The surface this nanobody covers is built from a loop rich in hydrophobic side chains, the neighbouring strands with their charged and polar residues, and the very end of the protein chain. It belongs to our target, a peptidase inhibitor I78 family protein from Sphingomonas.

Here is the target: MIRFTALLLPVGLMACASYPAPMPGPARCSAGAVQGFVGRDARPRVVQNAKRRAGARDVRVIRPGQAVTMDFRSDRLNVEVDHRNNIRRLHCG

And here is the starting nanobody: QLQLVESGGGLVQAGGSMRLSCAASRNIGDFDLGWHRQAPGKQRELVAKIMGSITNYADSVKGRFTISRDNTKNTVYLQMNSLKVEDTAVYYCVALDGLTGGLYWGQGTQVTVSS

This is the structural model for those sequences.
């Protein structure tokens, strides 16, 4: 008799139980892979190319003075641009 | 790897103020930083974040809470003014590594606001 349908304990246990050193998930976002995009014009194709190279699920462009959402996303690439639309910084977040 | 250690929590009267600190074990210049809280029986919520020089706050704390950081001390602060009983929660420092997407949490500090 197999009665141990071990219902997987809620994922919250992992989040609550340990905040040790880094817990990177697979293929979330690597801004290190896309630092060569700094200085380029942030045209849509360039931005999507950077997203793809970083392995990110989503991308957003952040303009000077733009507010940011109240979230932290490990799977999103942020592309900060200057007033001329040139890429100044790329980071996950 | 990054360790975050919160301090400054405790018991405070409604209307009072308290400052939380979060000491990081290394340089946090490339990190987006924030404070979450979790009240009993509720889901964890982000109440303040700082990304570079850009700050934002949950509506429930806007105007009362201020996030700041001192990169030379590897420390993030949350100044909490005009505290309400509803602010009672465990407060967690959170950091997101801008290069890797790695997400790090502190162990939390209890804030209790008595009426």
């Amino acid at each position: 008799m197999i009665r141990f349908t071990a219902l997987l304990l809620p994922v919250g246990l992992m989040a609550c139980a340990s905040y040790p050193a880094p817990m990177p998930g697979p293929a979330r976002c690597s801004a290190g892979a896309v630092q060569g995009f700094v200085g380029r014009d942030a045209r849509p194709r360039v931005v999507q190319n950077a997203k793809r190279r970083a392995g990110a699920r989503d991308v957003r462009v952040i303009r000077p003075g733009q507010a940011v959402t109240m979230d932290f996303r490990s799977d999103r690439l942020n592309v900060e641009v200057d007033h001329r639309n040139n890429i100044r910084r790329l980071h996950c977040g | 790897q990054l360790q975050l250690v919160e301090s400054g929590g405790g018991l405070v009267q409604a209307g009072g103020s308290m400052r939380l600190s979060c000491a990081a074990s290394r340089n946090i210049g490339d990190f987006d930083l924030g404070w979450h809280r979790q009240a009993p029986g509720k889901q964890r919520e982000l109440v303040a974040k700082i990304m570079g020089s850009i700050t934002n706050y949950a509506d429930s704390v806007k105007g009362r809470f201020t996030i700041s950081r001192d990169n030379t001390k590897n420390t993030v602060y949350l100044q909490m003014n005009s505290l309400k009983v509803e602010d009672t929660a465990v407060y967690y420092c959170v950091a997101l590594d801008g290069l890797t997407g790695g997400l790090y949490w502190g162990q939390g500090t209890q804030v209790t606001v008595s009426s």

Every structure and outcome here is predicted by a structural model, plausible but untested by experiment. Residues are numbered sequentially along each chain, without an antibody numbering scheme. Each variant is made from, and compared with, the best design so far, which I call the template.

We begin in the binder's CDR3, with glycine 101 to glutamine. This variant is predicted to be a far weaker binder than the template. The glycine backbone hydrogen-bonds to the target's Ser74, whereas the variant cannot be placed reliably on the target. Perhaps this part of the loop has no room for a side chain.

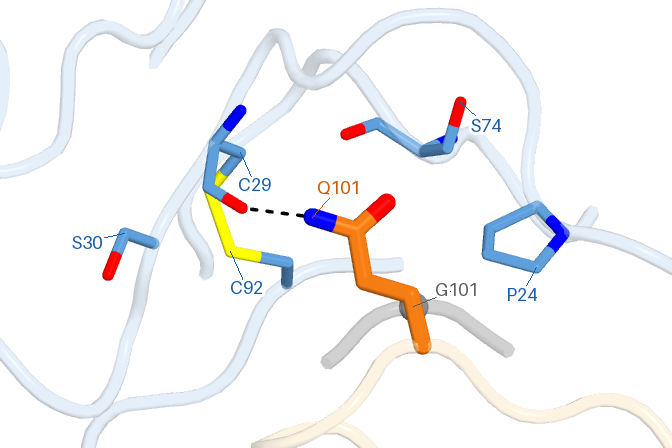
Glycine 101 to glutamine, with the old residue in gray, the new in orange, and target residues including Cys29, Ser74 and Cys92 in blue. Here and below, any dashes link polar atoms that lie close in one sampled model; some don't hold up in repeat predictions, and the text doesn't count them.

Under aspartate 32 to glycine, in CDR1, the computed affinity moves downward. The aspartate rests against the target's Phe72, and with glycine the docking becomes uncertain. Losing the side chain may leave that ring less well covered.

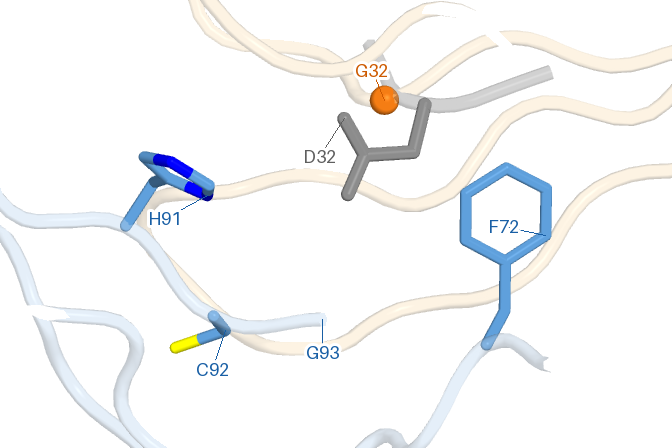
Aspartate 32 to glycine, beside target Phe72, His91, Cys92 and Gly93.

Now take methionine 51 to isoleucine together with valine 94 to alanine. As far as predicted binding goes, the pair is highly detrimental. In the template, Met51 of CDR2 touches the target's Val68 and His91, and framework Val94 touches its Phe72. No dependable complex emerges for the variant. Both replacements have less reach, but we cannot say which is responsible.

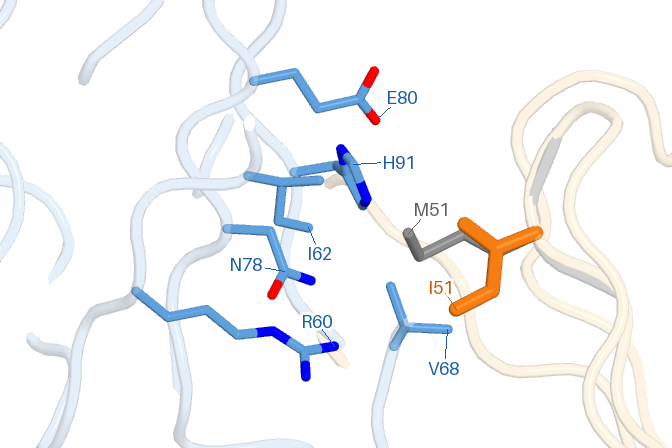
Methionine 51 to isoleucine, overlaid on the template's pose, near target Ile62, Val68 and His91.

With aspartate 97 to proline, in CDR3, the modelled hold on the target is much looser than the template's. The aspartate only grazes the target's Cys92, and the variant has no clear placement, so contacts explain little. Proline may force an unsuitable shape on the loop.

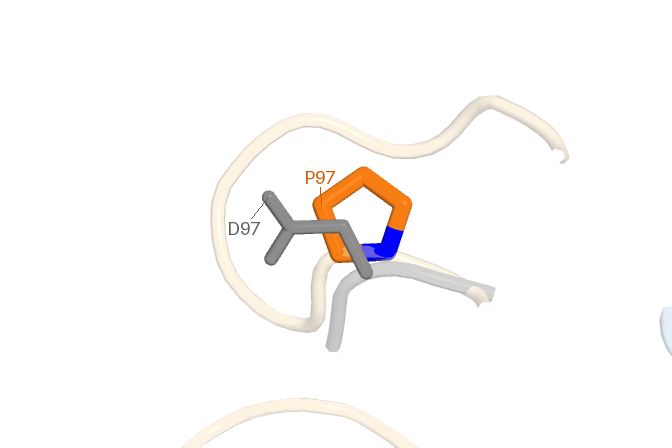
Aspartate 97 to proline, with no target residue near enough to draw.

Binding by the glycine 102 to proline variant is expected to trail the template's by a wide margin. This CDR3 glycine merely brushes the target's Arg28, and the variant's position is again unresolved. I suspect the backbone, since we are trading the most flexible residue for the most constrained.

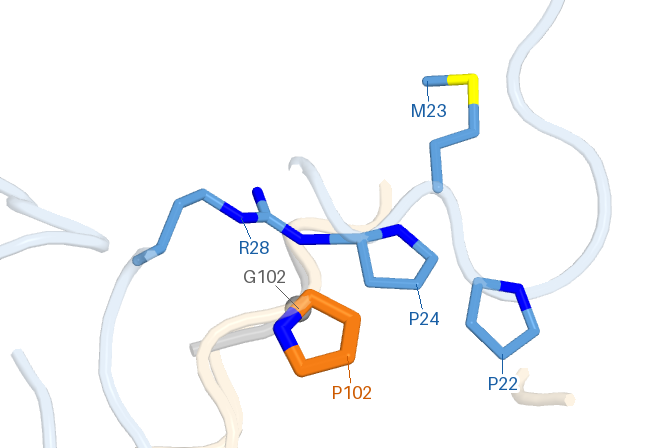
Glycine 102 to proline, overlaid on the template's pose, near target Pro22, Met23, Pro24 and Arg28.

Next come aspartate 30 to glutamine and lysine 49 to tyrosine, which together give a weaker predicted binder. Asp30, in CDR1, has no lasting contact with the target. Lys49, in CDR2, lies against the target's Val68, Met70 and Phe72 and hydrogen-bonds to the backbone of Thr69 and Asp71. A rigid ring may fit badly there, although the variant yields no trustworthy structure to check.

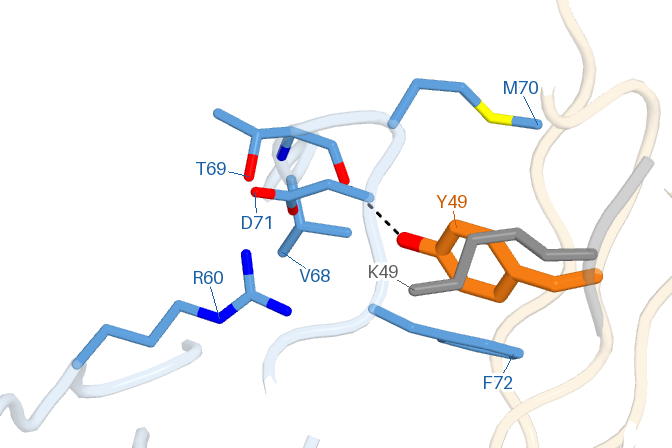
Lysine 49 to tyrosine, with target Arg60 and the loop from Val68 to Phe72.

Under lysine 49 to leucine plus leucine 96 to serine, the computed affinity moves upward. Leu49 keeps the target's Val68 and Met70, gives up Phe72 and the backbone hydrogen bonds, and removes a positive charge from beside the target's Arg60. In CDR3, Leu96 touches target Phe72, Arg73, Cys92 and Gly93, while serine retains only Phe72.

Elsewhere, the binder's Asp32 gains a salt bridge to target Arg89 and a hydrogen bond to His91, its Leu103 reaches Phe72, and its Gly101 lets go of Ser74. Relief of charge repulsion is a reasonable explanation, but neither mutation is tested alone. We carry both into the new template.

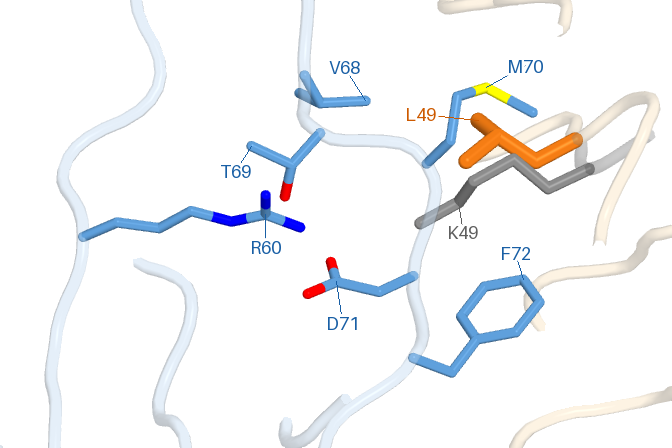
Lysine 49 to leucine, with target Arg60, Val68, Met70 and Phe72.

From there we try leucine 49 to tyrosine with asparagine 56 to tyrosine. For modelled binding, this is severely detrimental. Both original CDR2 residues sit on the target's Met70, with Leu49 also touching Val68 and Asn56 hydrogen-bonding to the Val68 backbone. The variant finds no convincing fit, possibly because the rings crowd that loop.

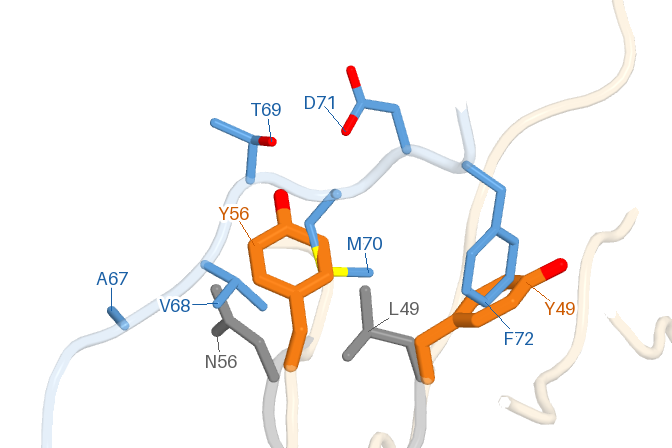
Leucine 49 and asparagine 56 to tyrosine, overlaid on the template's pose, along target Ala67 to Phe72.

What about leucine 49 to tyrosine with serine 96 to tyrosine? Judged against the template, the predicted hold is far looser. The template's Leu49 meets target Val68 and Met70, and its Ser96 meets Phe72, but the tyrosines' contacts cannot be assigned. Tyrosine at 49 keeps appearing in weaker variants, which suggests excess bulk, though it always has a companion mutation.

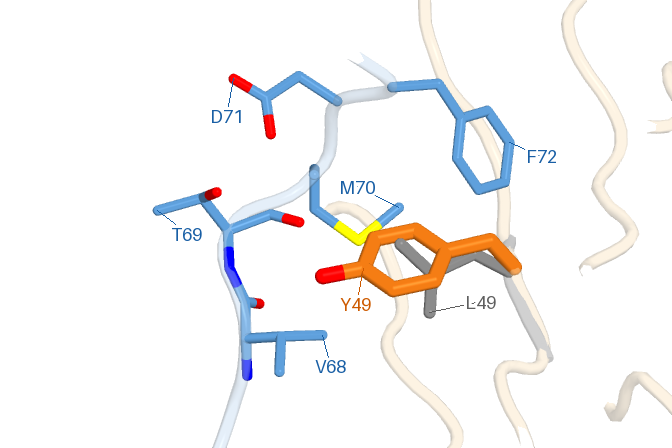
Leucine 49 to tyrosine, overlaid on the template's pose, near target Val68, Met70 and Phe72.

Binding by the aspartate 32 to asparagine variant is predicted to surpass the template's. The residue still touches the target's Phe72 and hydrogen-bonds to His91, but exchanges the Arg89 salt bridge for a hydrogen bond to the Cys92 backbone. The binder's Met51 also settles against Phe72. An amide can donate a hydrogen bond where a carboxylate cannot, and that may be worth more here than the charge. Asn32 joins the template.

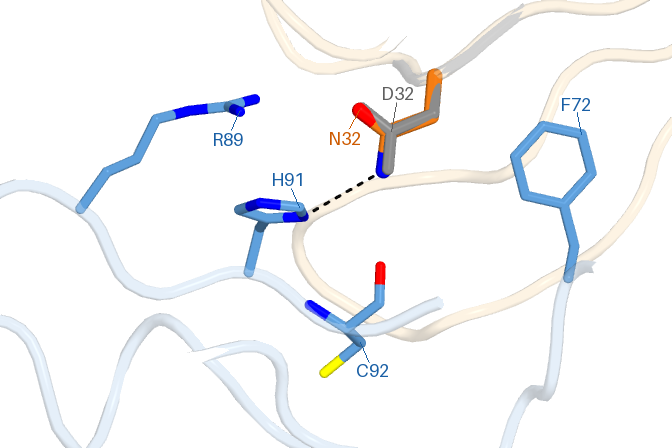
Aspartate 32 to asparagine, with the old binder overlaid on the new pose, beside target Phe72, Arg89, His91 and Cys92.

The asparagine 32 to tryptophan variant is a weaker binder in the prediction. Tryptophan preserves the asparagine's contacts, hydrogen bonds included, and adds packing on the target's Ile62, Asn78 and His91. The binder's Ile54 gains Ile62, but its Met51 loses Phe72. The large ring may be disturbing its neighbour's fit, despite touching more of the target itself.

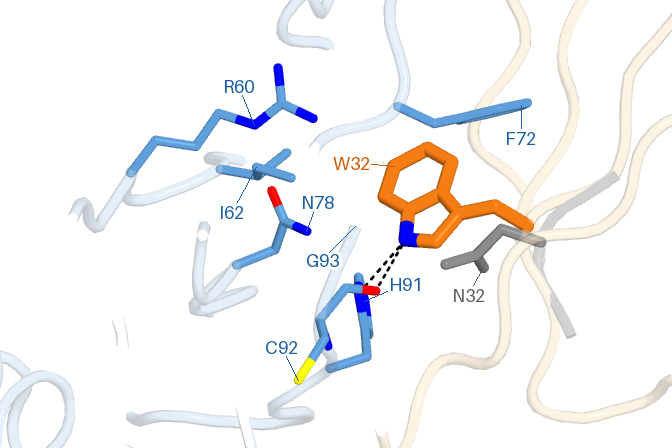
Asparagine 32 to tryptophan, among target Ile62, Phe72, Asn78, His91 and Cys92.

Under methionine 51 to aspartate, the modelled affinity falls steeply. Aspartate leaves the target's Phe72, forms salt bridges with Arg60 and Arg89, and touches and hydrogen-bonds to His91. Meanwhile the binder's Asn32 loses its hydrogen bonds to His91 and Cys92, and its Leu49 loses Val68. The salt bridges probably cannot repay those losses and the cost of taking a charge out of water.

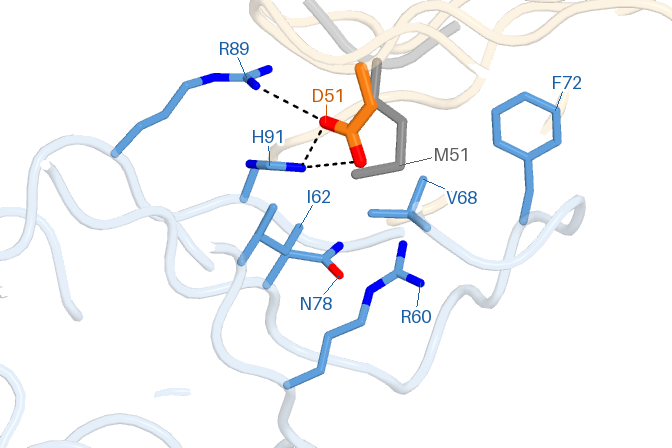
Methionine 51 to aspartate, with target Arg60, Phe72, Arg89 and His91.

Consider leucine 33 to tryptophan with methionine 51 to tryptophan. As far as binding goes, the combination is predicted to be strongly detrimental. Position 33, in CDR1, hardly reaches the target's Phe72 with either side chain. Trp51 keeps Phe72 and spreads over target Arg60, Val68, Asn78, His91 and Gly93, while the binder's Asn32 loses Phe72 and its bond to Cys92. Positions 32 and 51 may compete for space, though Trp33 could also strain the nanobody itself.

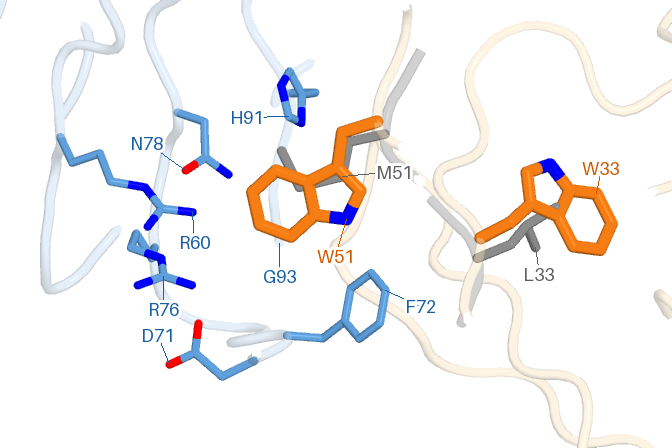
Methionine 51 and leucine 33 to tryptophan, with target Arg60, Phe72, Asn78 and His91.

With glycine 98 to isoleucine, in CDR3, the computed hold is firmer than the template's. The main-chain hydrogen bond with the target's Cys92 survives, and the new side chain lies against His91. The binder's Met51 also picks up target Val68, and its Leu99 packs against Ala31. The gain plausibly comes from adding nonpolar contact while leaving the existing bonds intact. We keep Ile98.

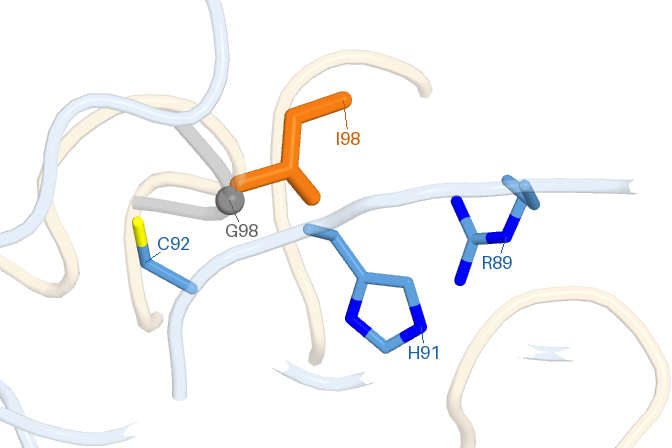
Glycine 98 to isoleucine, beside target Arg89, His91 and Cys92.

Now we pair methionine 51 to phenylalanine with asparagine 56 to isoleucine. Predicted binding trails far behind the template's. Phe51 keeps the target's Phe72 and His91 and adds Ile62, Asn78 and Gly93, but leaves Val68. Ile56 touches Val68 and Met70, yet cannot make asparagine's hydrogen bond to the Val68 backbone. The binder's Leu49 and Ile54 also lose Val68, even as Leu49 gains Phe72 and its Ser53 bonds to target Glu80. CDR2 seems to lose its seating around Val68, through either mutation or both.

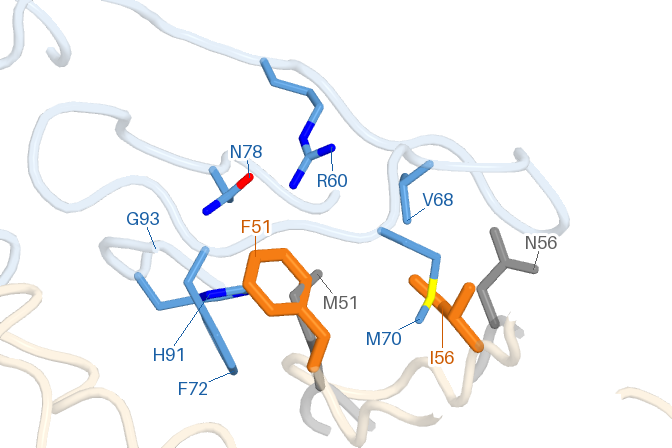
Methionine 51 to phenylalanine and asparagine 56 to isoleucine, with target Val68, Met70, Phe72 and His91.

The isoleucine 54 to histidine variant is expected to be a weaker binder than the template. This CDR2 isoleucine lies against the target's Val68 and Glu80. Histidine touches Ile62 instead, and the binder's Met51 loses Val68 too. The more polar ring may be a poorer cover for that valine.

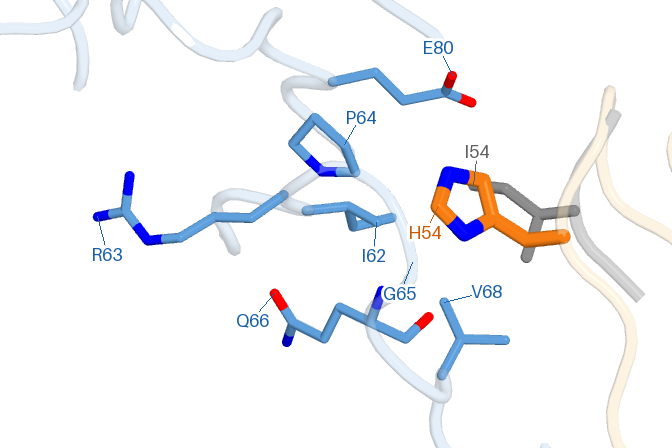
Isoleucine 54 to histidine, near target Ile62, Val68 and Glu80.

Under serine 96 to leucine with isoleucine 98 to arginine, the predicted affinity stays about where it is. Leu96 extends from the target's Phe72 to Arg73, Cys92 and Gly93, and Arg98 keeps both the His91 packing and the main-chain bond to Cys92. The binder's Leu49 regains Phe72 and its Gly101 regains Ser74, while its Leu46 and Leu103 lose Phe72. Gains and losses may simply cancel, and the template stays unchanged.

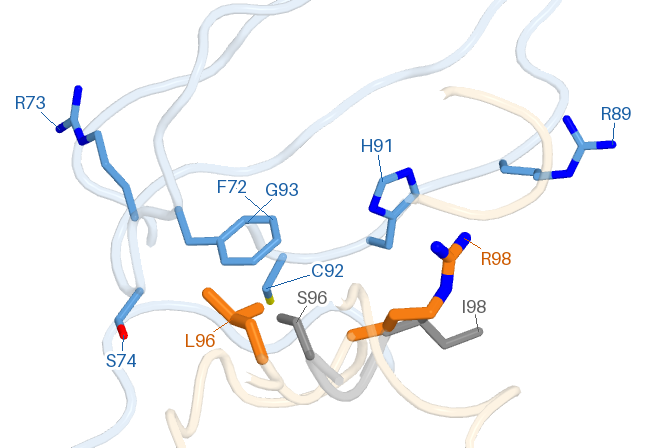
Serine 96 to leucine and isoleucine 98 to arginine, with target Phe72, Arg73, His91 and Cys92.

The best design of the series therefore carries aspartate 32 to asparagine, lysine 49 to leucine, leucine 96 to serine and glycine 98 to isoleucine. It is predicted to bind far better than the starting nanobody, and its interface is modelled with confidence.

Here is its sequence: QLQLVESGGGLVQAGGSMRLSCAASRNIGDFNLGWHRQAPGKQRELVALIMGSITNYADSVKGRFTISRDNTKNTVYLQMNSLKVEDTAVYYCVASDILTGGLYWGQGTQVTVSS

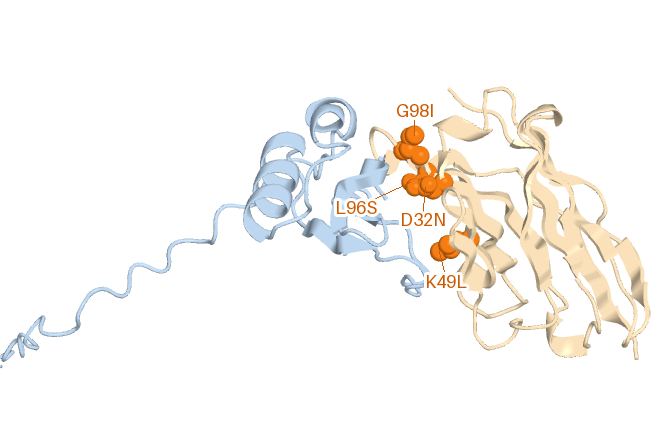
The whole final complex, with the target in pale blue, the binder in pale orange, and side chains that differ from the start as orange spheres.

So what does this target want? The predictions favor surrounding its Phe72 with small and medium, mostly nonpolar side chains, here the binder's Asn32, Leu46, Met51, Val94, Ser96 and Leu103. Over the target's Val68 and Met70 patch, they favor leucine at 49, flexible methionine at 51 and isoleucine at 54, with asparagine at 56 bonding to the backbone. At the target's His91 and Cys92, they favor a neutral amide at 32 and a side chain at 98 that can lie on the histidine, while the main chain of binder residues 98 and 99 bonds to target Cys92 and Ala31.

They argue against proline at binder positions 97 and 102, glutamine at 101, aspartate at 51, histidine at 54, and either glycine or tryptophan at 32. Aromatic rings at 49, 51 and 56 also look unfavorable, though that evidence comes only from paired mutations. On this surface, extra bulk or a new salt bridge is predicted to be a poor trade if it disturbs the packing around the target's Val68 and Phe72 or the hydrogen bonds to its backbone.